# Mutating a minibinder against an Acinetobacter DUF551 protein

The target is a DUF551 domain-containing protein from Acinetobacter, possibly a single domain of it: MGWISVDDRLPEIDKNCWRTDLPLYVLIDGFGVSMAYPAKWNDDPFCWIPANIMSHSGDKHPEVNDKNNLIGVTHWQPLPKPPKDKPL

The starting design is an 89-residue minibinder: MSEEEELKEEIRRKVKNNVEPDLMLPPSKTPESGVDYMLEAVGKDEAKRKIREAERRIKEKYGYSEREEKALKEVVKEFFDLIEKIANQ

All structures and binding effects here are computed estimates that only experiments could confirm.

1. What do P27L and Y62F do to the starting design, our first baseline? The predicted effect is strongly negative. In the baseline, the binder's loop residue P27 rests against target C17 and R19, and Y62, on helix 3, touches and hydrogen-bonds to target D43. The variant has no reliable bound structure. Leucine loosens a backbone that proline restrains, and phenylalanine lacks tyrosine's hydroxyl, so either mutation could be responsible.

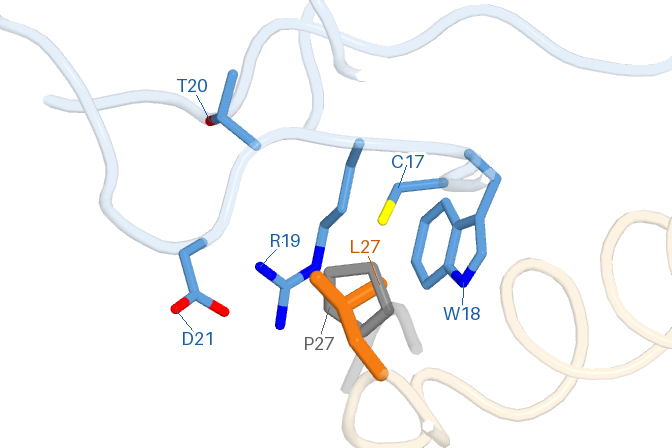
P27L near target C17, W18, R19, T20 and D21, with the old side chain in gray, the new one in orange and target residues in blue. The close-ups each come from a single predicted structure, whose polar contacts are dashed; only those that persist from model to model count as bonds in the text.

2. How do N17Y and P21V, both on helix 1, compare? This variant is expected to be a weaker binder. The binder's N17 touches target W18 and hydrogen-bonds to the backbone of target N16. Tyrosine bonds to the backbone of target K15 instead and spreads over N16, C17, W18, W41 and N42. Valine keeps proline's contact with target W18 and adds W41. However, the hydrogen bonds from the binder's L25 backbone to target W18 and from Y62 to target D43 disappear, which may outweigh the extra packing.

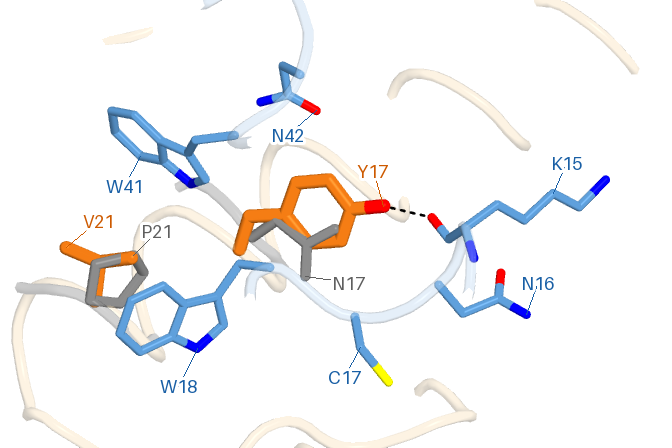
N17Y and P21V with target K15, N16, C17, W18, W41 and N42.

3. What about K16R with P21N? The pair is predicted to be very damaging. On helix 1, the binder's K16 donates a hydrogen bond to the backbone of target N16, while P21 lies against target W18. No convincing complex emerges after the change. Arginine keeps the charge but alters the donor's shape, and polar asparagine may be a poor partner for a tryptophan ring.

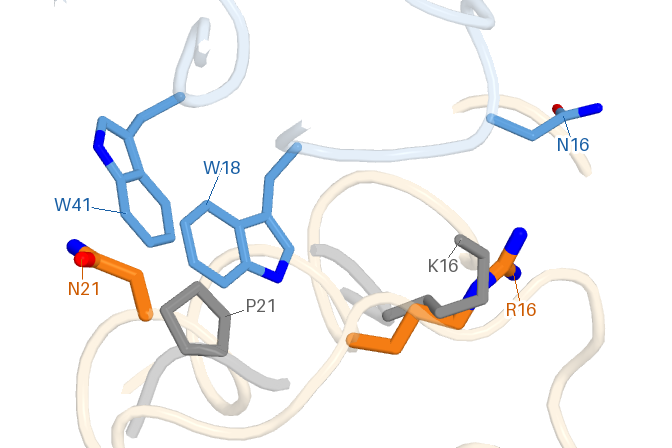
P21N and K16R with target N16, W18 and W41.

4. Where do E20N and K29N leave the design? It ranks far lower, and its position on the target becomes uncertain. The binder's E20, on helix 1, packs against target W18, whereas K29 in the loop only grazes target D14, N16 and C17. Both mutations shorten a side chain and remove a charge, but these modest contacts don't explain so large a drop.

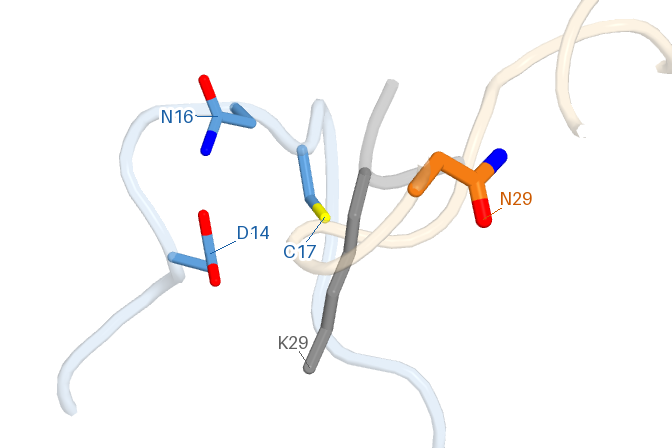
K29N, laid onto the earlier design's pose, near target D14, N16 and C17.

5. What happens with K16T and P21M? A much weaker binder is expected, with no dependable binding mode. Threonine is probably too short to reproduce the hydrogen bond from the binder's K16 to the target's N16 backbone. Methionine is nonpolar, which should suit target W18, but it is longer and more flexible than the proline it replaces. The two effects can't be separated here.

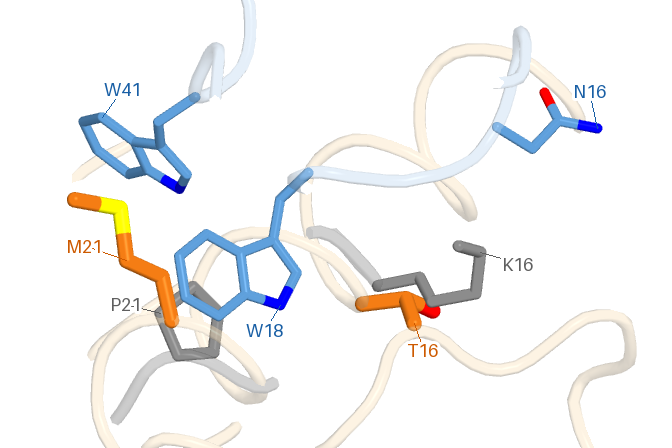
P21M and K16T beside target N16, W18 and W41.

6. How does the binder respond to E20W and Y62H? The predicted effect is sharply negative, leaving the complex poorly defined. Tryptophan puts a bulky ring where the binder's E20 meets target W18, and there may be no room for it. Histidine can form hydrogen bonds, but its shorter reach may not allow the one Y62 makes with target D43.

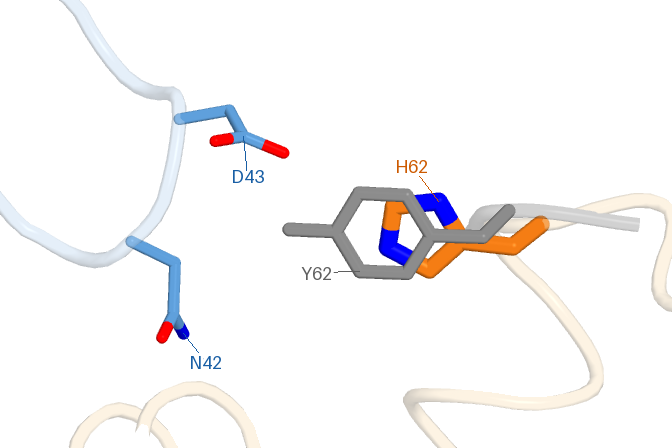
Y62H, laid onto the earlier design's pose, with target N42 and D43.

7. What is the effect of E20K plus K61L? The variant ranks well below the baseline and lacks a credible docked structure. The binder's K61, on helix 3, forms a salt bridge with target D44, which uncharged leucine cannot do. E20K meanwhile reverses the charge beside target W18. Losing the bridge is a plausible cause, although the reversal could matter too.

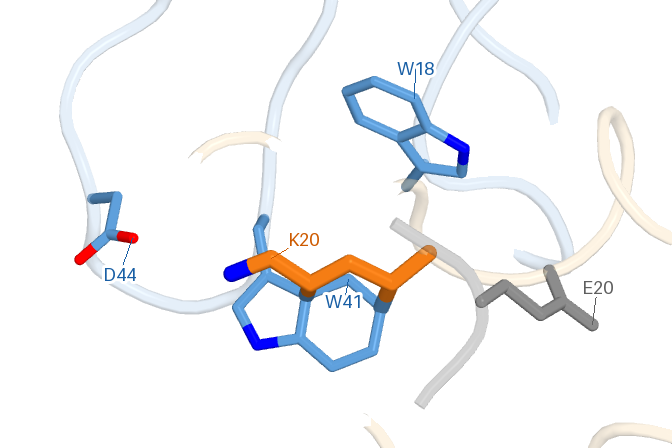
E20K with target W18, W41 and D44.

8. How do K14R and Y62V fare together? They are predicted to be highly damaging, and the binder can no longer be placed with confidence. The binder's K14, on helix 1, packs against target N42 and forms a salt bridge with D43, the same aspartate that Y62 engages. Arginine could in principle keep that bridge, while valine has neither tyrosine's ring nor its hydroxyl. Chemistry therefore points toward Y62V, without proving it.

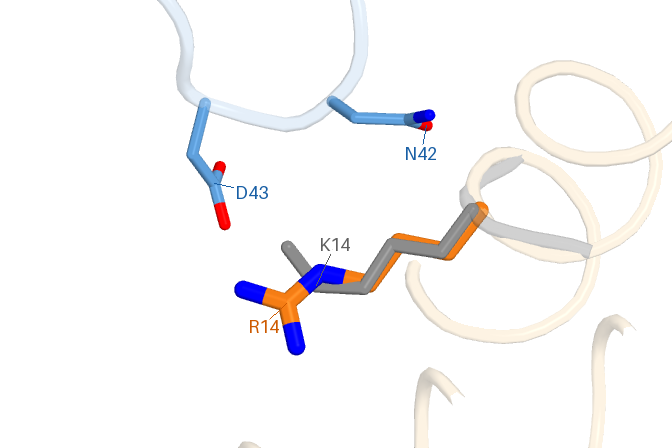
K14R next to target N42 and D43.

9. What if the mutations are K14M and K61M? This design is expected to be a far weaker binder, and no trustworthy pose is found. Methionine is roughly as long as lysine but carries no charge. The salt bridges to target D43 and D44 both become impossible, so the result suggests that this acidic loop needs at least some positive charge opposite it.

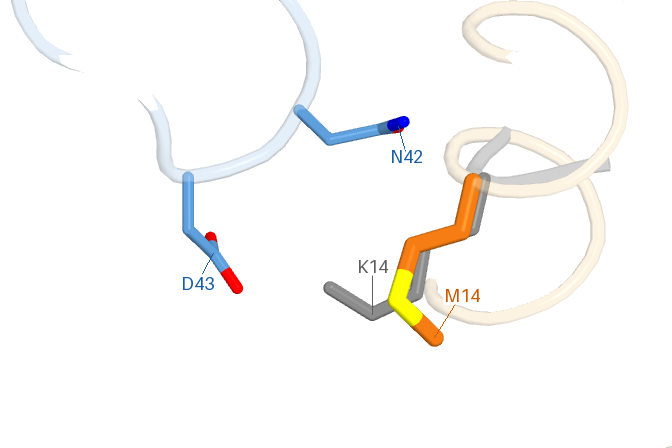
K14M, laid onto the earlier design's pose, beside target N42 and D43.

10. What comes of K16I and P21K? The variant ranks much lower, again with no settled pose. Isoleucine's side chain cannot donate the hydrogen bond that K16 gives to the backbone of target N16. Lysine, in turn, replaces a compact contact on target W18 with a long, charged one. Either could disturb how helix 1 sits.

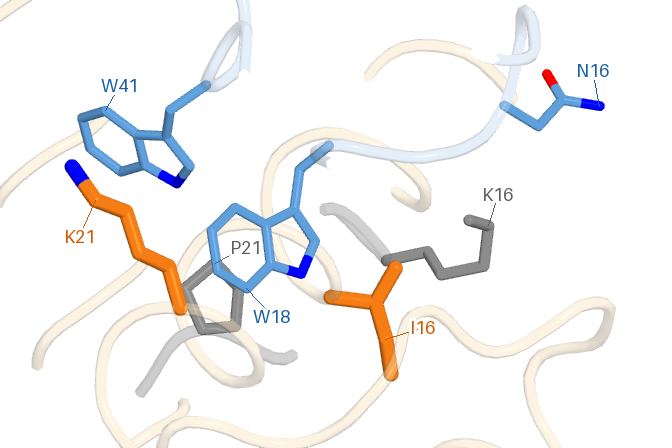
P21K and K16I near target N16, W18 and W41.

11. How does N18R do alongside P21V? The combination is predicted to be advantageous and becomes the baseline. On helix 1, the binder's N18 only brushes target N42, whereas arginine packs against target W41. V21 again extends proline's contact with target W18 to include W41. The binder's N17 also reaches W41 but gives up its bond to the target's N16 backbone, and K61 and Y62 gain hydrogen bonds to the target's N42 backbone. Fuller coverage of the tryptophans may be what helps. Since P21V also appears in variant 2, its partner evidently matters, and neither mutation can take sole credit.

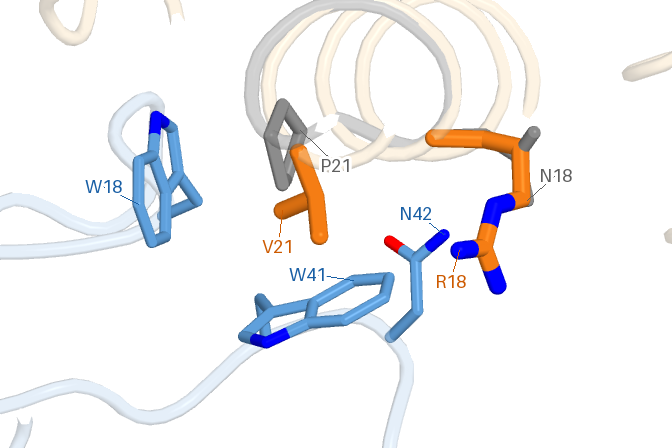
P21V and N18R with target W18, W41 and N42.

12. With N18R and P21V in place, what do L25H and P27H do? Their predicted effect is heavily negative, and the bound arrangement is uncertain. In the binder's loop, L25 hydrogen-bonds through its backbone to target W18, and P27 lies against target C17 and R19. Histidine could make the same backbone bond, so the trouble may be a changed loop shape or the poor fit of a polar ring.

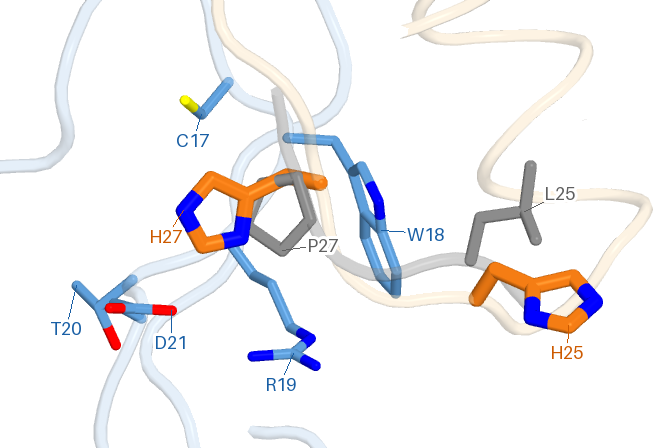
P27H and L25H with target C17, W18, R19, T20 and D21.

13. What about pairing L25K with K61L? The variant is expected to be a much weaker binder and yields no reliable complex. In this baseline, the binder's K61 both bridges to target D44 and hydrogen-bonds to the target's N42 backbone, and leucine can do neither. L25K adds a charge to the loop that bonds to target W18. The result fits a need for K61, though that mutation is again accompanied by another.

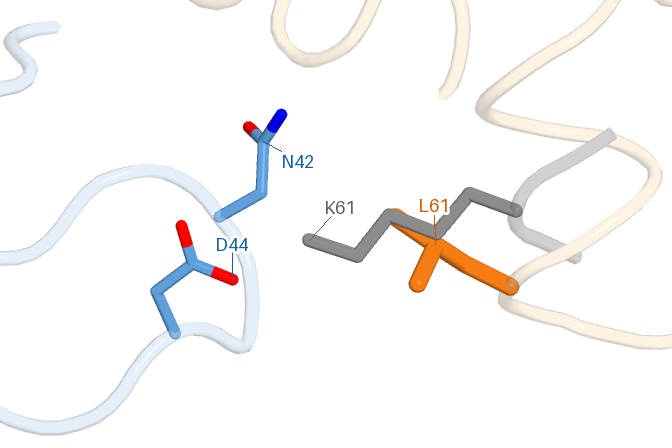
K61L beside target N42 and D44.

14. How do K14R and E20D compare with the baseline? They rank higher, and both are carried forward. R14 does what the binder's lysine does in the baseline, packing on target N42, bonding to it through the binder backbone and forming a salt bridge with D43. D20 likewise stays against target W18. The differences lie elsewhere: the binder's P27 adds contact with target D21 and K29 gains a salt bridge to target D14, while N17 and R18 slip off target W41 and K61 loses its bond to the N42 backbone. A small shift favoring the binder's loop may explain the gain. Arginine's fit here also casts more suspicion on Y62V in variant 8.

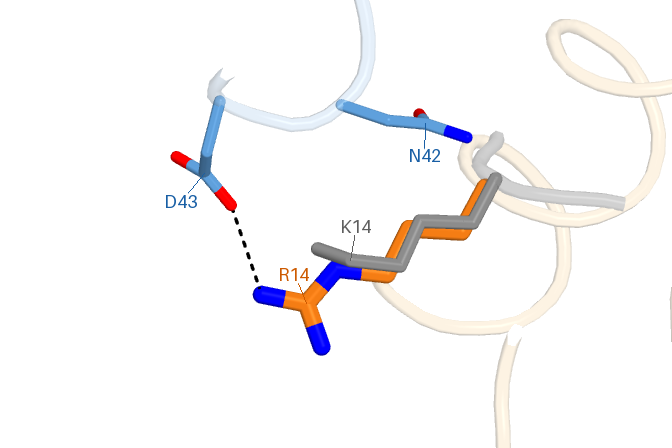
K14R with target N42 and D43.

15. What follows from D20A and Y62F on this baseline? The pair is predicted to be severely damaging. Alanine hardly reaches target W18, against which the binder's D20 packs. Phenylalanine still lies on target D43 but loses tyrosine's hydrogen bonds to that residue and to the N42 backbone. The ring stays in contact, so the missing hydroxyl is a likely contributor, along with the thinner packing on W18.

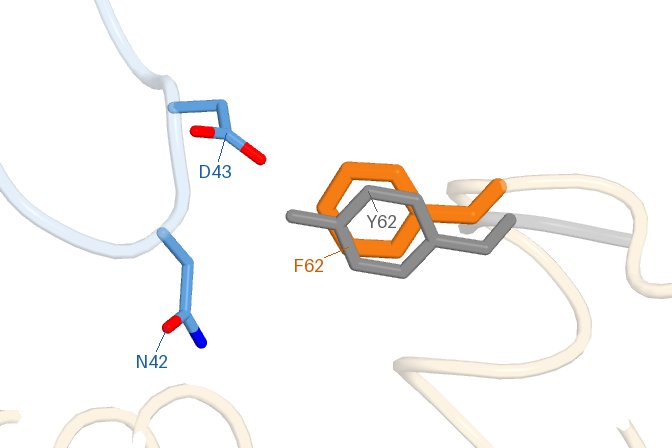
Y62F against target N42 and D43.

16. Where does a variant with N17E and P27D rank? It ranks far lower, without a well-defined pose. The binder's N17 packs on target W18, and P27 covers target C17, R19 and D21. Aspartate might pair with that arginine, but it also brings like charge toward D21 and removes proline's rigidity. Glutamate adds another negative charge next to the target's tryptophan, which may be unfavorable too.

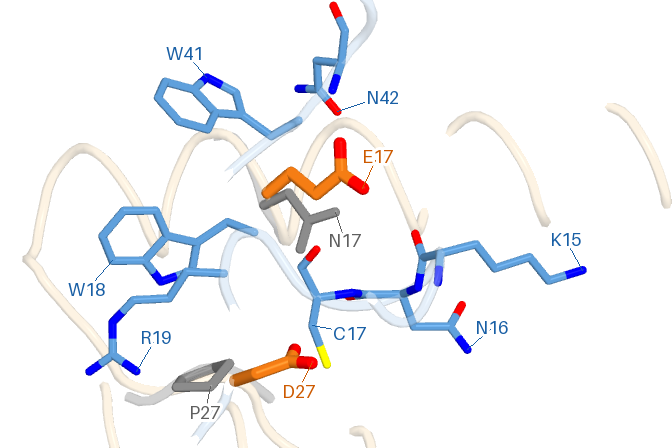
N17E and P27D, laid onto the earlier design's pose, with target K15, N16, C17, W18, R19, W41 and N42.

17. What do R14E and K16M bring? The predicted effect is large and negative, and no plausible complex is obtained. Glutamate faces target D43 with like charge where the binder's R14 makes a salt bridge, so repulsion is likely. Methionine also removes the donor with which K16 bonds to the target's N16 backbone.

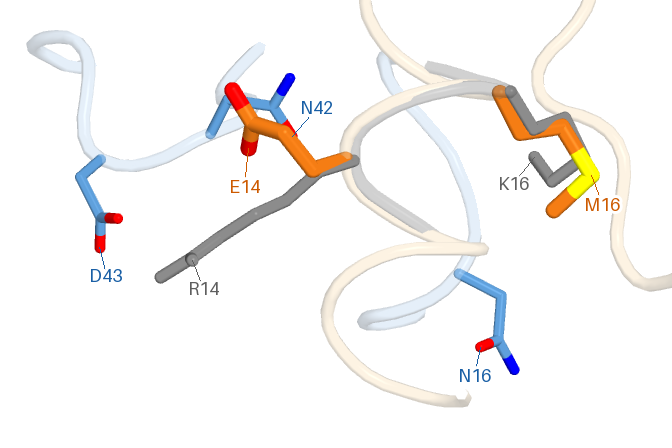
R14E and K16M, laid onto the earlier design's pose, near target N16, N42 and D43.

18. How does the design fare with K16R and R18Y? It is expected to be a far weaker binder. R16 only skims target N16, without lysine's hydrogen bond. Y18 packs on target N42, which the binder's R18 merely grazes along with W41. The binder's R13 and K29 gain packing on target K15 and D14 respectively, and N17 bonds to the target's N42 backbone. But R14 loses its contacts with N42 and its salt bridge to D43. Tyrosine may be displacing R14, and the new contacts apparently don't compensate.

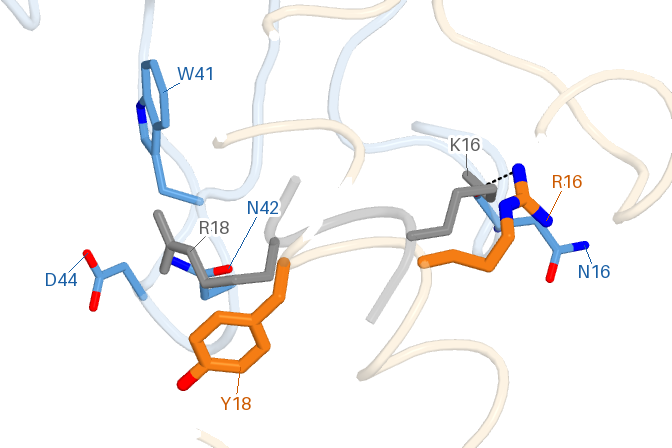
R18Y and K16R with target N16, W41, N42 and D44.

The best design overall is variant 14, which carries K14R, N18R, E20D and P21V. It has a confidently modelled interface and is predicted to be a much stronger binder than the starting design.

Its sequence is: MSEEEELKEEIRRRVKNRVDVDLMLPPSKTPESGVDYMLEAVGKDEAKRKIREAERRIKEKYGYSEREEKALKEVVKEFFDLIEKIANQ

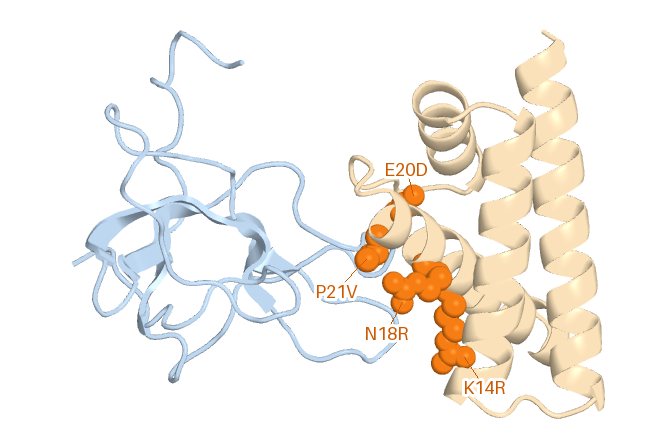
The whole final complex, with the target in pale blue, the binder in pale orange and the side chains that differ from the start as orange spheres.

So what does this target want? Every variant changes two positions, so the lessons for single residues are inferences. At the target's N42–D44 loop, the predictions favor positive charge and hydrogen-bond donors: arginine or lysine at binder position 14 facing D43, lysine at 61 facing D44, and tyrosine at 62 bonding to D43 and the N42 backbone.

Around target W18 they favor compact side chains, with the binder's N17, D20 and V21 packing against it, joined by M24, and valine also reaching target W41. Arginine at binder position 18 accompanies a predicted gain, though it makes little contact in the final model. The predictions also favor keeping the binder's K16 for the backbone of target N16 and leaving the binder's loop intact, with the L25 backbone bonded to target W18, P27 against C17, R19 and D21, and K29 paired with D14.

On the binder, they argue against removing or reversing the charges at 14 and 61, replacing K16, P27 or Y62, and putting large aromatic residues at 17, 18 or 20. Added packing is not favored where it comes at the cost of existing hydrogen bonds and salt bridges.